Swaps in a minibinder against a bacterial Rieske domain protein

The target was a bacterial Rieske 2Fe-2S domain-containing protein, and the starting design was a 94-residue minibinder. No binding measurements enter this account, and every structure and effect is a prediction.

Target sequence: MGKSRENKRKPPREGRTITVGRAESVPVGRGATVKMKDGSEIALFNVGGQFHAIENFCPHKGYPIADSRLYGNIVECEHHGWRFDVRNGECYTKAGCSLERFDVAIEDGWIRITI

Starting design: QKNPISFDVYFTEDAEEIFKEVKEEVKEYAKENGIKDIPEEKIRKVKSTFFDIVMAVDAYHEESGEELDEEIEERVREKFRKAAKKLLLEALNQ

Here is the predicted structure of the unmutated complex.
């Protein structure tokens, strides 16, 4: 359920790396929205200097979570209190509702995400 | 939560590939002309400067609210190619 839905008409993800922005733009304890060209969104979080990326989509009602409260590694959707571990997308509120996770790297101060 | 933080990655995906292509062209040019290759540290700095330009272009188009078509996108890609080439040739110490 937390897996992304496959659409056979859409091309598969190619495993390419994108440059998002400067790491310094996301202070420790903050999240950020990454707006993709295809309209999808990634939620990016700075937890203690480590960056994590998951879908910016709460499976309950589709609300974004990037700007939601971040408690250590746990982001809590403001609308209905669903909780996710930002490191791996695991949903603590309802089994089977995990979010897709993306690899994040910091290179020379630049945030890079592999999609 | 105070001010949301947002990144628009509209052109950065294309820019990654463009930089890689132009880098290889400049390296080949240096080899063919007996010019010392650009040190990797210098390439990283050039790439950082290049992405400052890319981010500025992304921000400009985001603020304009203008929908992009393939013709505009192609012109932007050509501008990125020219910028990458200029920066890398300058780093080659010409």
């Amino acid at each position: 359920m937390g897996k992304s839905r496959e659409n056979k008409r859409k091309p598969p993800r190619e495993g390419r790396t994108i440059t998002v922005g400067r790491a310094e733009s996301v202070p420790v304890g903050r999240g950020a929205t990454v707006k993709m060209k295809d309209g999808s969104e990634i939620a990016l979080f700075n937890v203690g200097g480590q960056f994590h990326a998951i879908e910016n989509f709460c499976p309950h009602k589709g609300y974004p979570i990037a700007d939601s409260r971040l408690y250590g590694n746990i982001v809590e959707c403001e609308h209905h209190g669903w909780r996710f571990d930002v490191r791996n997308g695991e949903c603590y509120t309802k089994a089977g509702c995990s979010l897709e996770r993306f690899d994040v790297a910091i290179e020379d101060g630049w945030i890079r995400i592999t999609i | 939560q105070k001010n949301p933080i947002s990144f628009d990655v509209y052109f950065t995906e294309d820019a990654e590939e463009i930089f890689k292509e132009v880098k290889e062209e400049v390296k080949e040019y240096a080899k063919e002309n007996g010019i010392k290759d650009i040190p990797e540290e210098k390439i990283r700095k050039v790439k950082s400067t290049f992405f400052d330009i890319v981010m500025a272009v992304d921000a400009y188009h985001e603020e304009s609210g203008e929908e992009l078509d393939e013709e505009i996108e192609e012109r932007v890609r050509e501008k990125f190619r020219k910028a990458a080439k200029k920066l890398l040739l300058e780093a080659l110490n010409q």

The binder laid its strand alongside a target strand, with Ile5, Phe7 and Val9 making backbone hydrogen bonds to target Thr33 and Lys35. Their side chains rested on a mostly hydrophobic surface including target Val20, Val26, Ala32 and Val34. In the binder's first helix, Thr12 and Glu16 hydrogen-bonded to target Thr19, and in its second, Phe51 and Met55 covered target Thr19 and Trp110. This design was the initial running best. All swaps were in the binder.

The first candidate changed phenylalanine 7, in the strand, to histidine. Predicted binding was greatly reduced. The phenyl ring had lain against target Val20, Gly21, Ser25, Val26, Ala32 and Ile111, whereas the histidine variant could not be placed reliably. A smaller, polar ring probably suited this greasy site poorly.

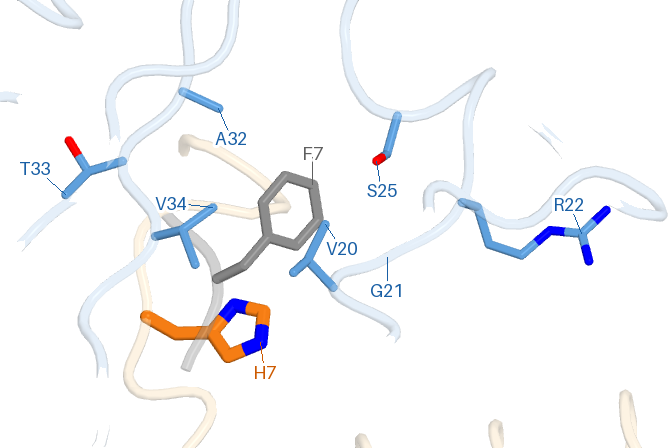
Phenylalanine 7 to histidine near target Val20, Ser25 and Ala32, with the old side chain gray, the new one orange and target residues blue. Dashes in these pictures mark polar contacts in a single prediction; some don't hold up in repeat predictions, and the text doesn't count them.

Swapping tyrosine 10 to aspartate, in the loop after the strand, left predicted binding about the same. Both side chains leaned on target Lys37, while binder Phe7 and Val9 lost some hydrophobic contact. The opposite charges may have offset that loss, but no salt bridge appeared. Tyr10 stayed.

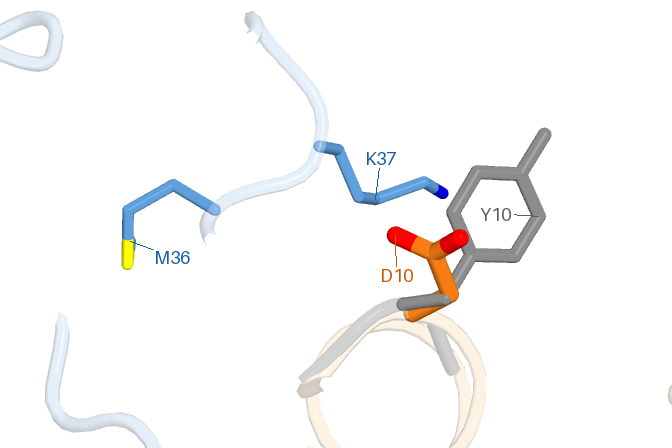
Tyrosine 10 to aspartate beside target Met36 and Lys37.

A candidate in the second helix combined phenylalanine 51 to methionine with methionine 55 to isoleucine. The calculation favored the pair, and it became the running best. Met51 kept the old contacts with target Thr19 and Trp110, while Ile55 touched only Trp110. Binder Asp52 gained packing on Trp110 and a salt bridge to target Arg22, and binder Val9 traded target Val34 for Ile18. The helix may have settled better around the tryptophan, though neither swap could be credited alone.

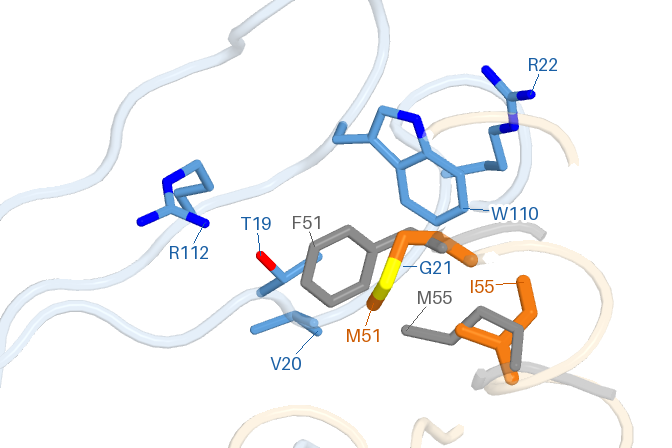
Phenylalanine 51 to methionine and methionine 55 to isoleucine, with target Thr19, Arg22 and Trp110.

With lysine 47 to tyrosine, in the same helix, predicted binding was essentially unchanged. The lysine had no lasting contact, whereas the tyrosine hydrogen-bonded to target Thr19 and Arg112 and lay against Trp110. Binder Val9 regained target Val34, but Asp52 came off Trp110, so gains and losses may have cancelled. The swap was not kept.

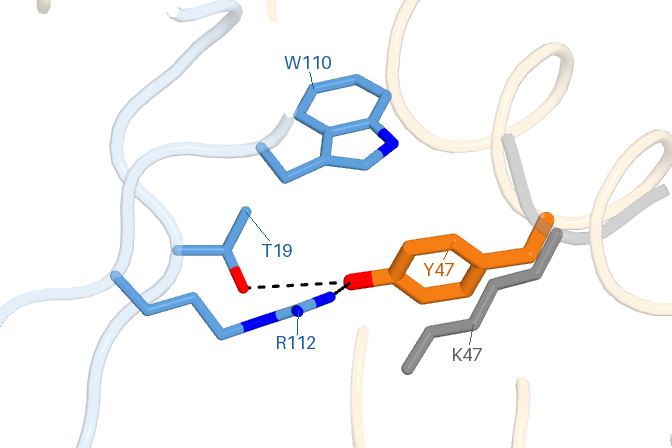
Lysine 47 to tyrosine near target Thr19, Trp110 and Arg112.

Phenylalanine 19 to lysine, in the first helix, came together with leucine 68 to isoleucine, in a loop. This candidate was strongly disfavored by the calculation and dropped. Neither original residue had held on to the target, yet the variant had no dependable binding position. Damage to the binder's own fold was a possible cause, although this pair could not show which swap was responsible.

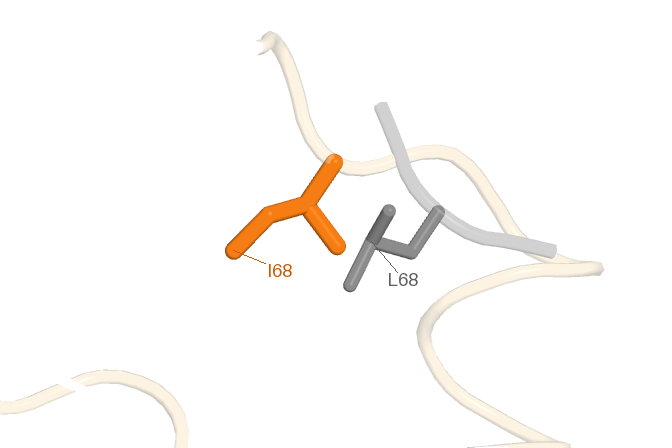
Leucine 68 to isoleucine, with no target residue near enough to draw.

Changing aspartate 8 to tyrosine, in the strand, improved predicted binding. The aspartate's salt bridge to target Arg5 gave way to tyrosine packing on target Lys35, displacing a contact from binder Glu62. Binder Phe7 also reached target Val34 and Leu44, and binder Pro4 met target Asp67. An aromatic ring can lie along a lysine's hydrocarbon stem, and tyrosine suits strands better than aspartate, so both effects may have helped. Tyr8 joined the running best.

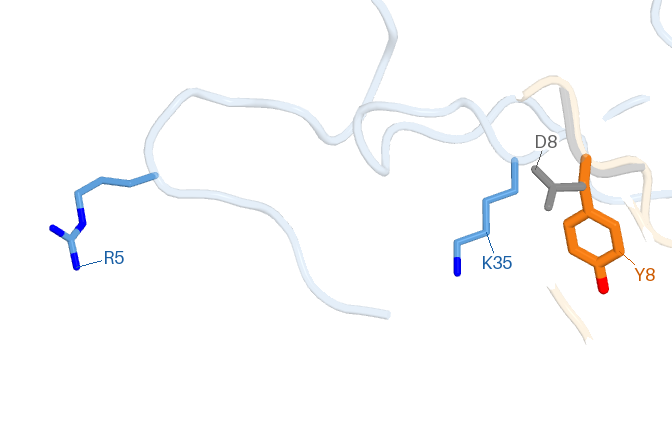
Aspartate 8 to tyrosine with target Arg5 and Lys35.

Valine 26 to alanine, in the first helix, made no real difference to predicted binding. Neither side chain engaged the target, and the binder apparently tolerated the smaller one. The valine was retained.

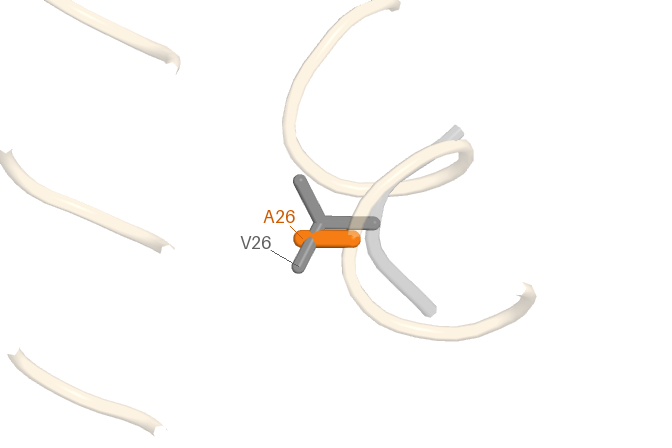
Valine 26 to alanine, with no target residue close by.

At the binder's amino terminus, glutamine 1 to arginine was neither favored nor disfavored by the calculation. The glutamine had only grazed target Asp67, and the arginine found no steady partner despite its complementary charge. Binder Pro4 also slipped off Asp67. The running best stood.

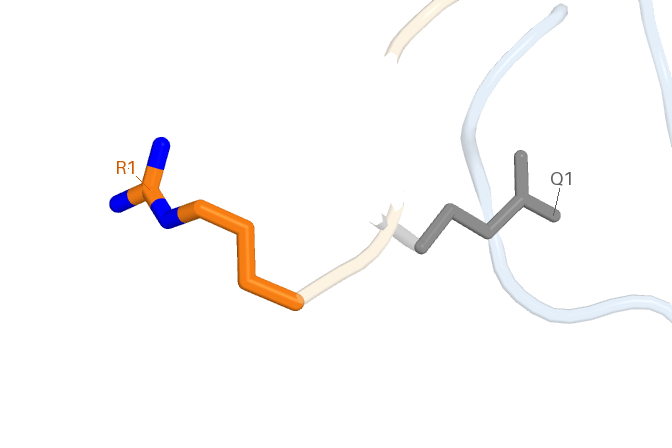
Glutamine 1 to arginine, with the old binder overlaid on the new pose and no target residue in range.

The next candidate swapped threonine 12 to aspartate, at the start of the first helix. Predicted binding improved, making this the running best. The aspartate kept the hydrogen bond to the backbone of target Thr19 and added packing on target Ile18. Binder Val9 gained a backbone hydrogen bond to target Lys37, which binder Leu68 now touched too. In exchange, Val9 left target Met36 and binder Glu13 left target Arg16. A short polar side chain without threonine's early branch may have let this junction sit more snugly.

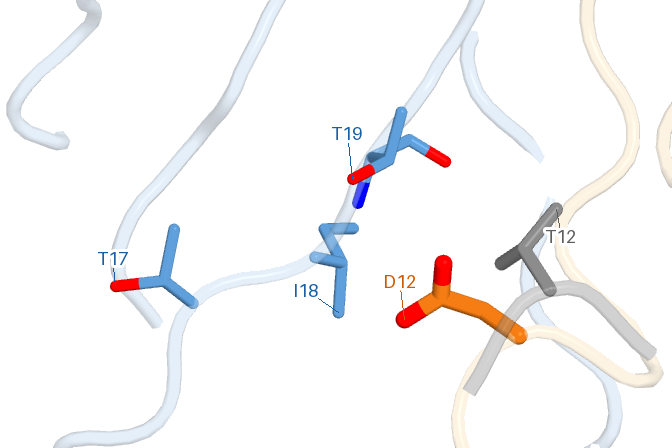
Threonine 12 to aspartate against target Thr17, Ile18 and Thr19.

Proline 4 to glycine, just before the strand, was paired with aspartate 58 to asparagine in the second helix. Predicted binding was reduced, and both were discarded. The proline had rested on target Asp67, while the glycine merely brushed Asp67 and Arg30, and binder Lys2 lost its packing on target Arg30. Position 58 had no stable contact in either form. A floppier lead into the strand was a plausible cause, but the swaps were not separated.

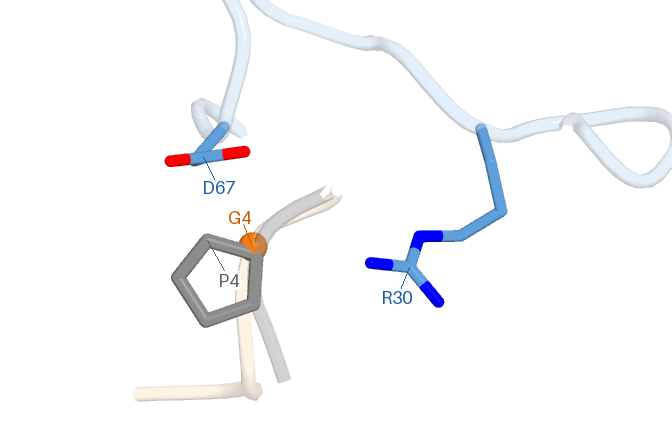
Proline 4 to glycine near target Arg30 and Asp67.

Serine 6 to arginine, in the strand, left predicted binding where it was. The serine had scarcely reached target Thr33, whereas the arginine packed on it, hydrogen-bonded to it and formed a salt bridge with target Asp67. The new contacts did not explain the flat result, and Ser6 remained.

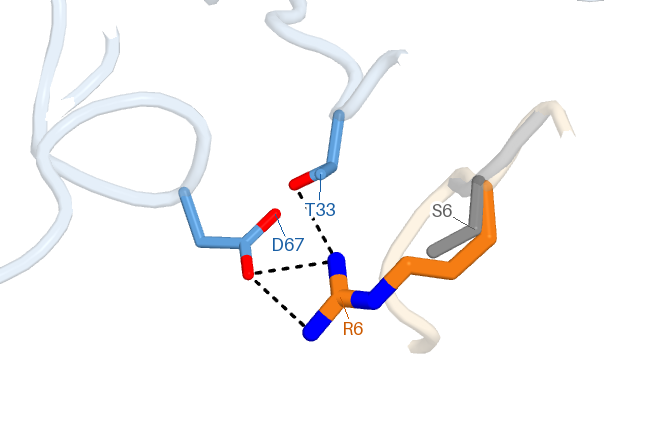
Serine 6 to arginine with target Thr33 and Asp67.

The calculation was indifferent to alanine 30 to valine, in the first helix. Neither residue made lasting contact with the target, and the swap was not adopted.

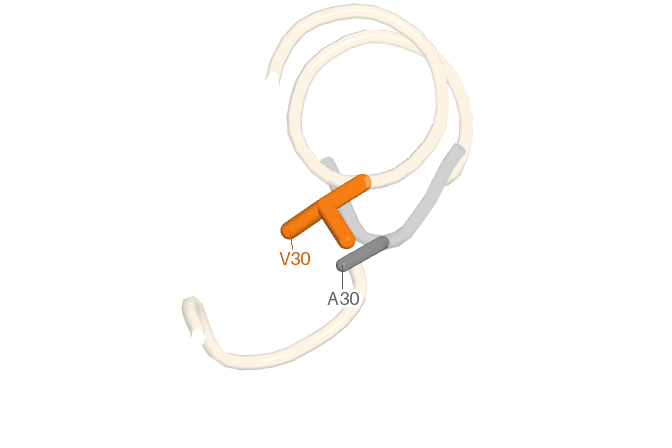
Alanine 30 to valine, with no target residue within drawing distance.

For lysine 2 to arginine, in the terminal loop, predicted binding was again about unchanged. Both side chains lay against target Arg30, so the swap preserved the packing and the closeness of like charges. Lys2 stayed.

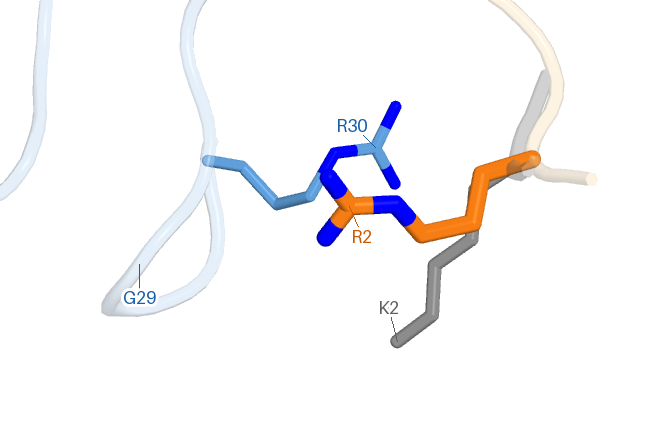
Lysine 2 to arginine beside target Gly29 and Arg30.

Serine 6 to arginine was then combined with phenylalanine 19 to lysine. Predicted binding fell sharply, and the candidate was set aside. The calculation could not settle on a complex. Since Arg6 alone had been neutral, and Lys19 had featured in an earlier steep drop, the lysine was the likely cause. Phe19 had no steady target contact, so it probably supported the binder's core, where a charge would be costly.

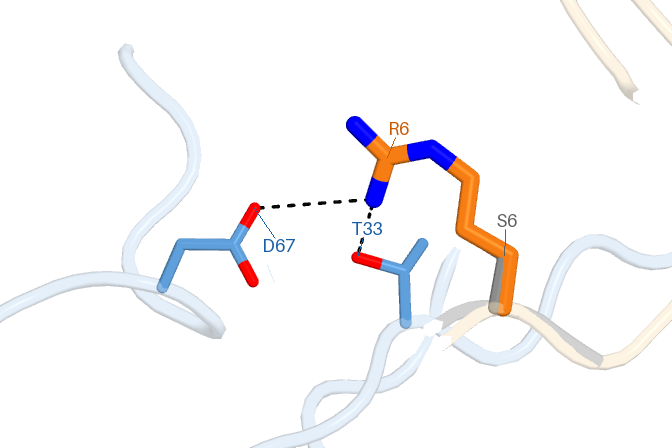
Serine 6 to arginine, as part of the paired swap, near target Thr33 and Asp67.

Another candidate joined lysine 47 to tyrosine with serine 48 to aspartate in the second helix. Predicted binding was largely unchanged. Unlike the lysine, Tyr47 reached target Trp110 and Arg112, and Asp48 added packing on Trp110 to the serine's hydrogen bond. Binder Glu13 and Arg44 gained contacts with target Arg16 and Asp108, respectively. However, binder Asp52 again left Trp110, and binder Val9 lost its backbone bond to target Lys37. This apparently even trade was not carried forward.

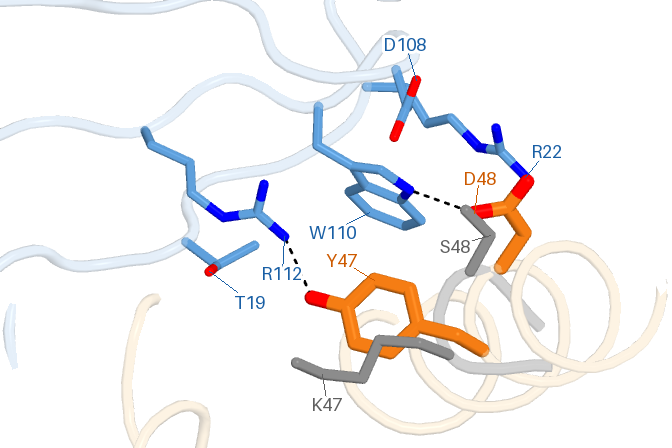
Lysine 47 to tyrosine and serine 48 to aspartate around target Asp108, Trp110 and Arg112.

Shortening isoleucine 5 to valine, in the strand, had little effect on predicted binding. The valine no longer reached target Val26 or Arg30, but kept the packing on Ala32 and the backbone pairing with Thr33, which apparently sufficed. Ile5 was retained.

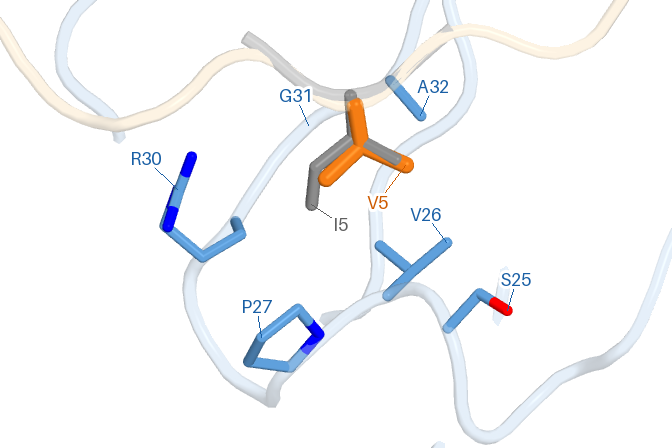
Isoleucine 5 to valine near target Val26, Arg30 and Ala32.

Glutamine 1 to glycine together with aspartate 12 to asparagine left predicted binding about level. Position 1 remained off the target. Asn12 kept the hydrogen bond to target Thr19 but lost the packing on Ile18, and binder Val9 lost its backbone bond to target Lys37. Binder Glu13 and Asp14 gained salt bridges to target Arg16 and Lys37, respectively. This suggested that position 12 did not need a charge. The running best was kept.

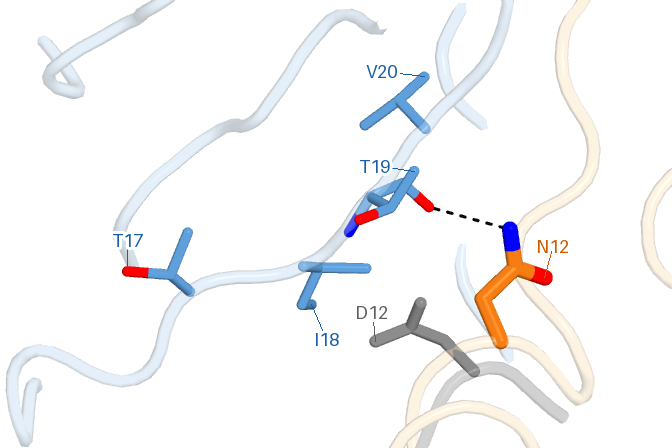
Aspartate 12 to asparagine beside target Ile18 and Thr19.

Tyrosine 8 to serine, in the strand, was disfavored by the calculation. The serine hardly reached target Lys35, and binder Phe7 lost its contact with target Val34. With aspartate also inferior here, a large side chain covering the lysine seemed to be what helped. Tyr8 stayed.

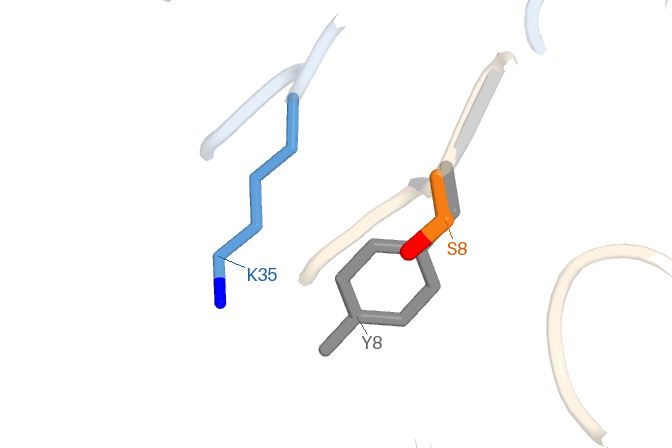
Tyrosine 8 to serine next to target Lys35.

The best design overall carried aspartate 8 to tyrosine, threonine 12 to aspartate, phenylalanine 51 to methionine and methionine 55 to isoleucine. Its predicted binding was greatly improved over the start, and its interface was modelled with confidence.

Final design: QKNPISFYVYFDEDAEEIFKEVKEEVKEYAKENGIKDIPEEKIRKVKSTFMDIVIAVDAYHEESGEELDEEIEERVREKFRKAAKKLLLEALNQ

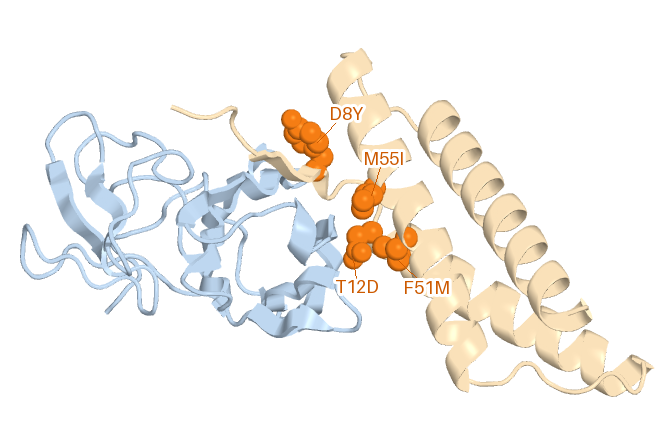
The whole final complex, with the target pale blue, the binder pale orange and side chains that differ from the start as orange spheres.

For this target, the predictions favor a binder strand paired with target Thr33, Lys35 and Lys37. On the binder, they favor phenylalanine at position 7 for the hydrophobic patch around target Val20 and Ala32, a large ring at 8 over target Lys35, and isoleucine or valine at 5 against target Ala32. Binder position 12 suits aspartate, or apparently asparagine, bonded to the backbone of target Thr19. Target Trp110 is best covered, among the variants tried, by binder Met51 and Ile55 together, with Asp52 reaching target Arg22.

The predictions argue against histidine at binder position 7, aspartate or serine at 8, lysine in place of Phe19, and the combination of Gly4 with Asn58. Extra contacts from binder positions 6, 47 and 48 brought no predicted gain.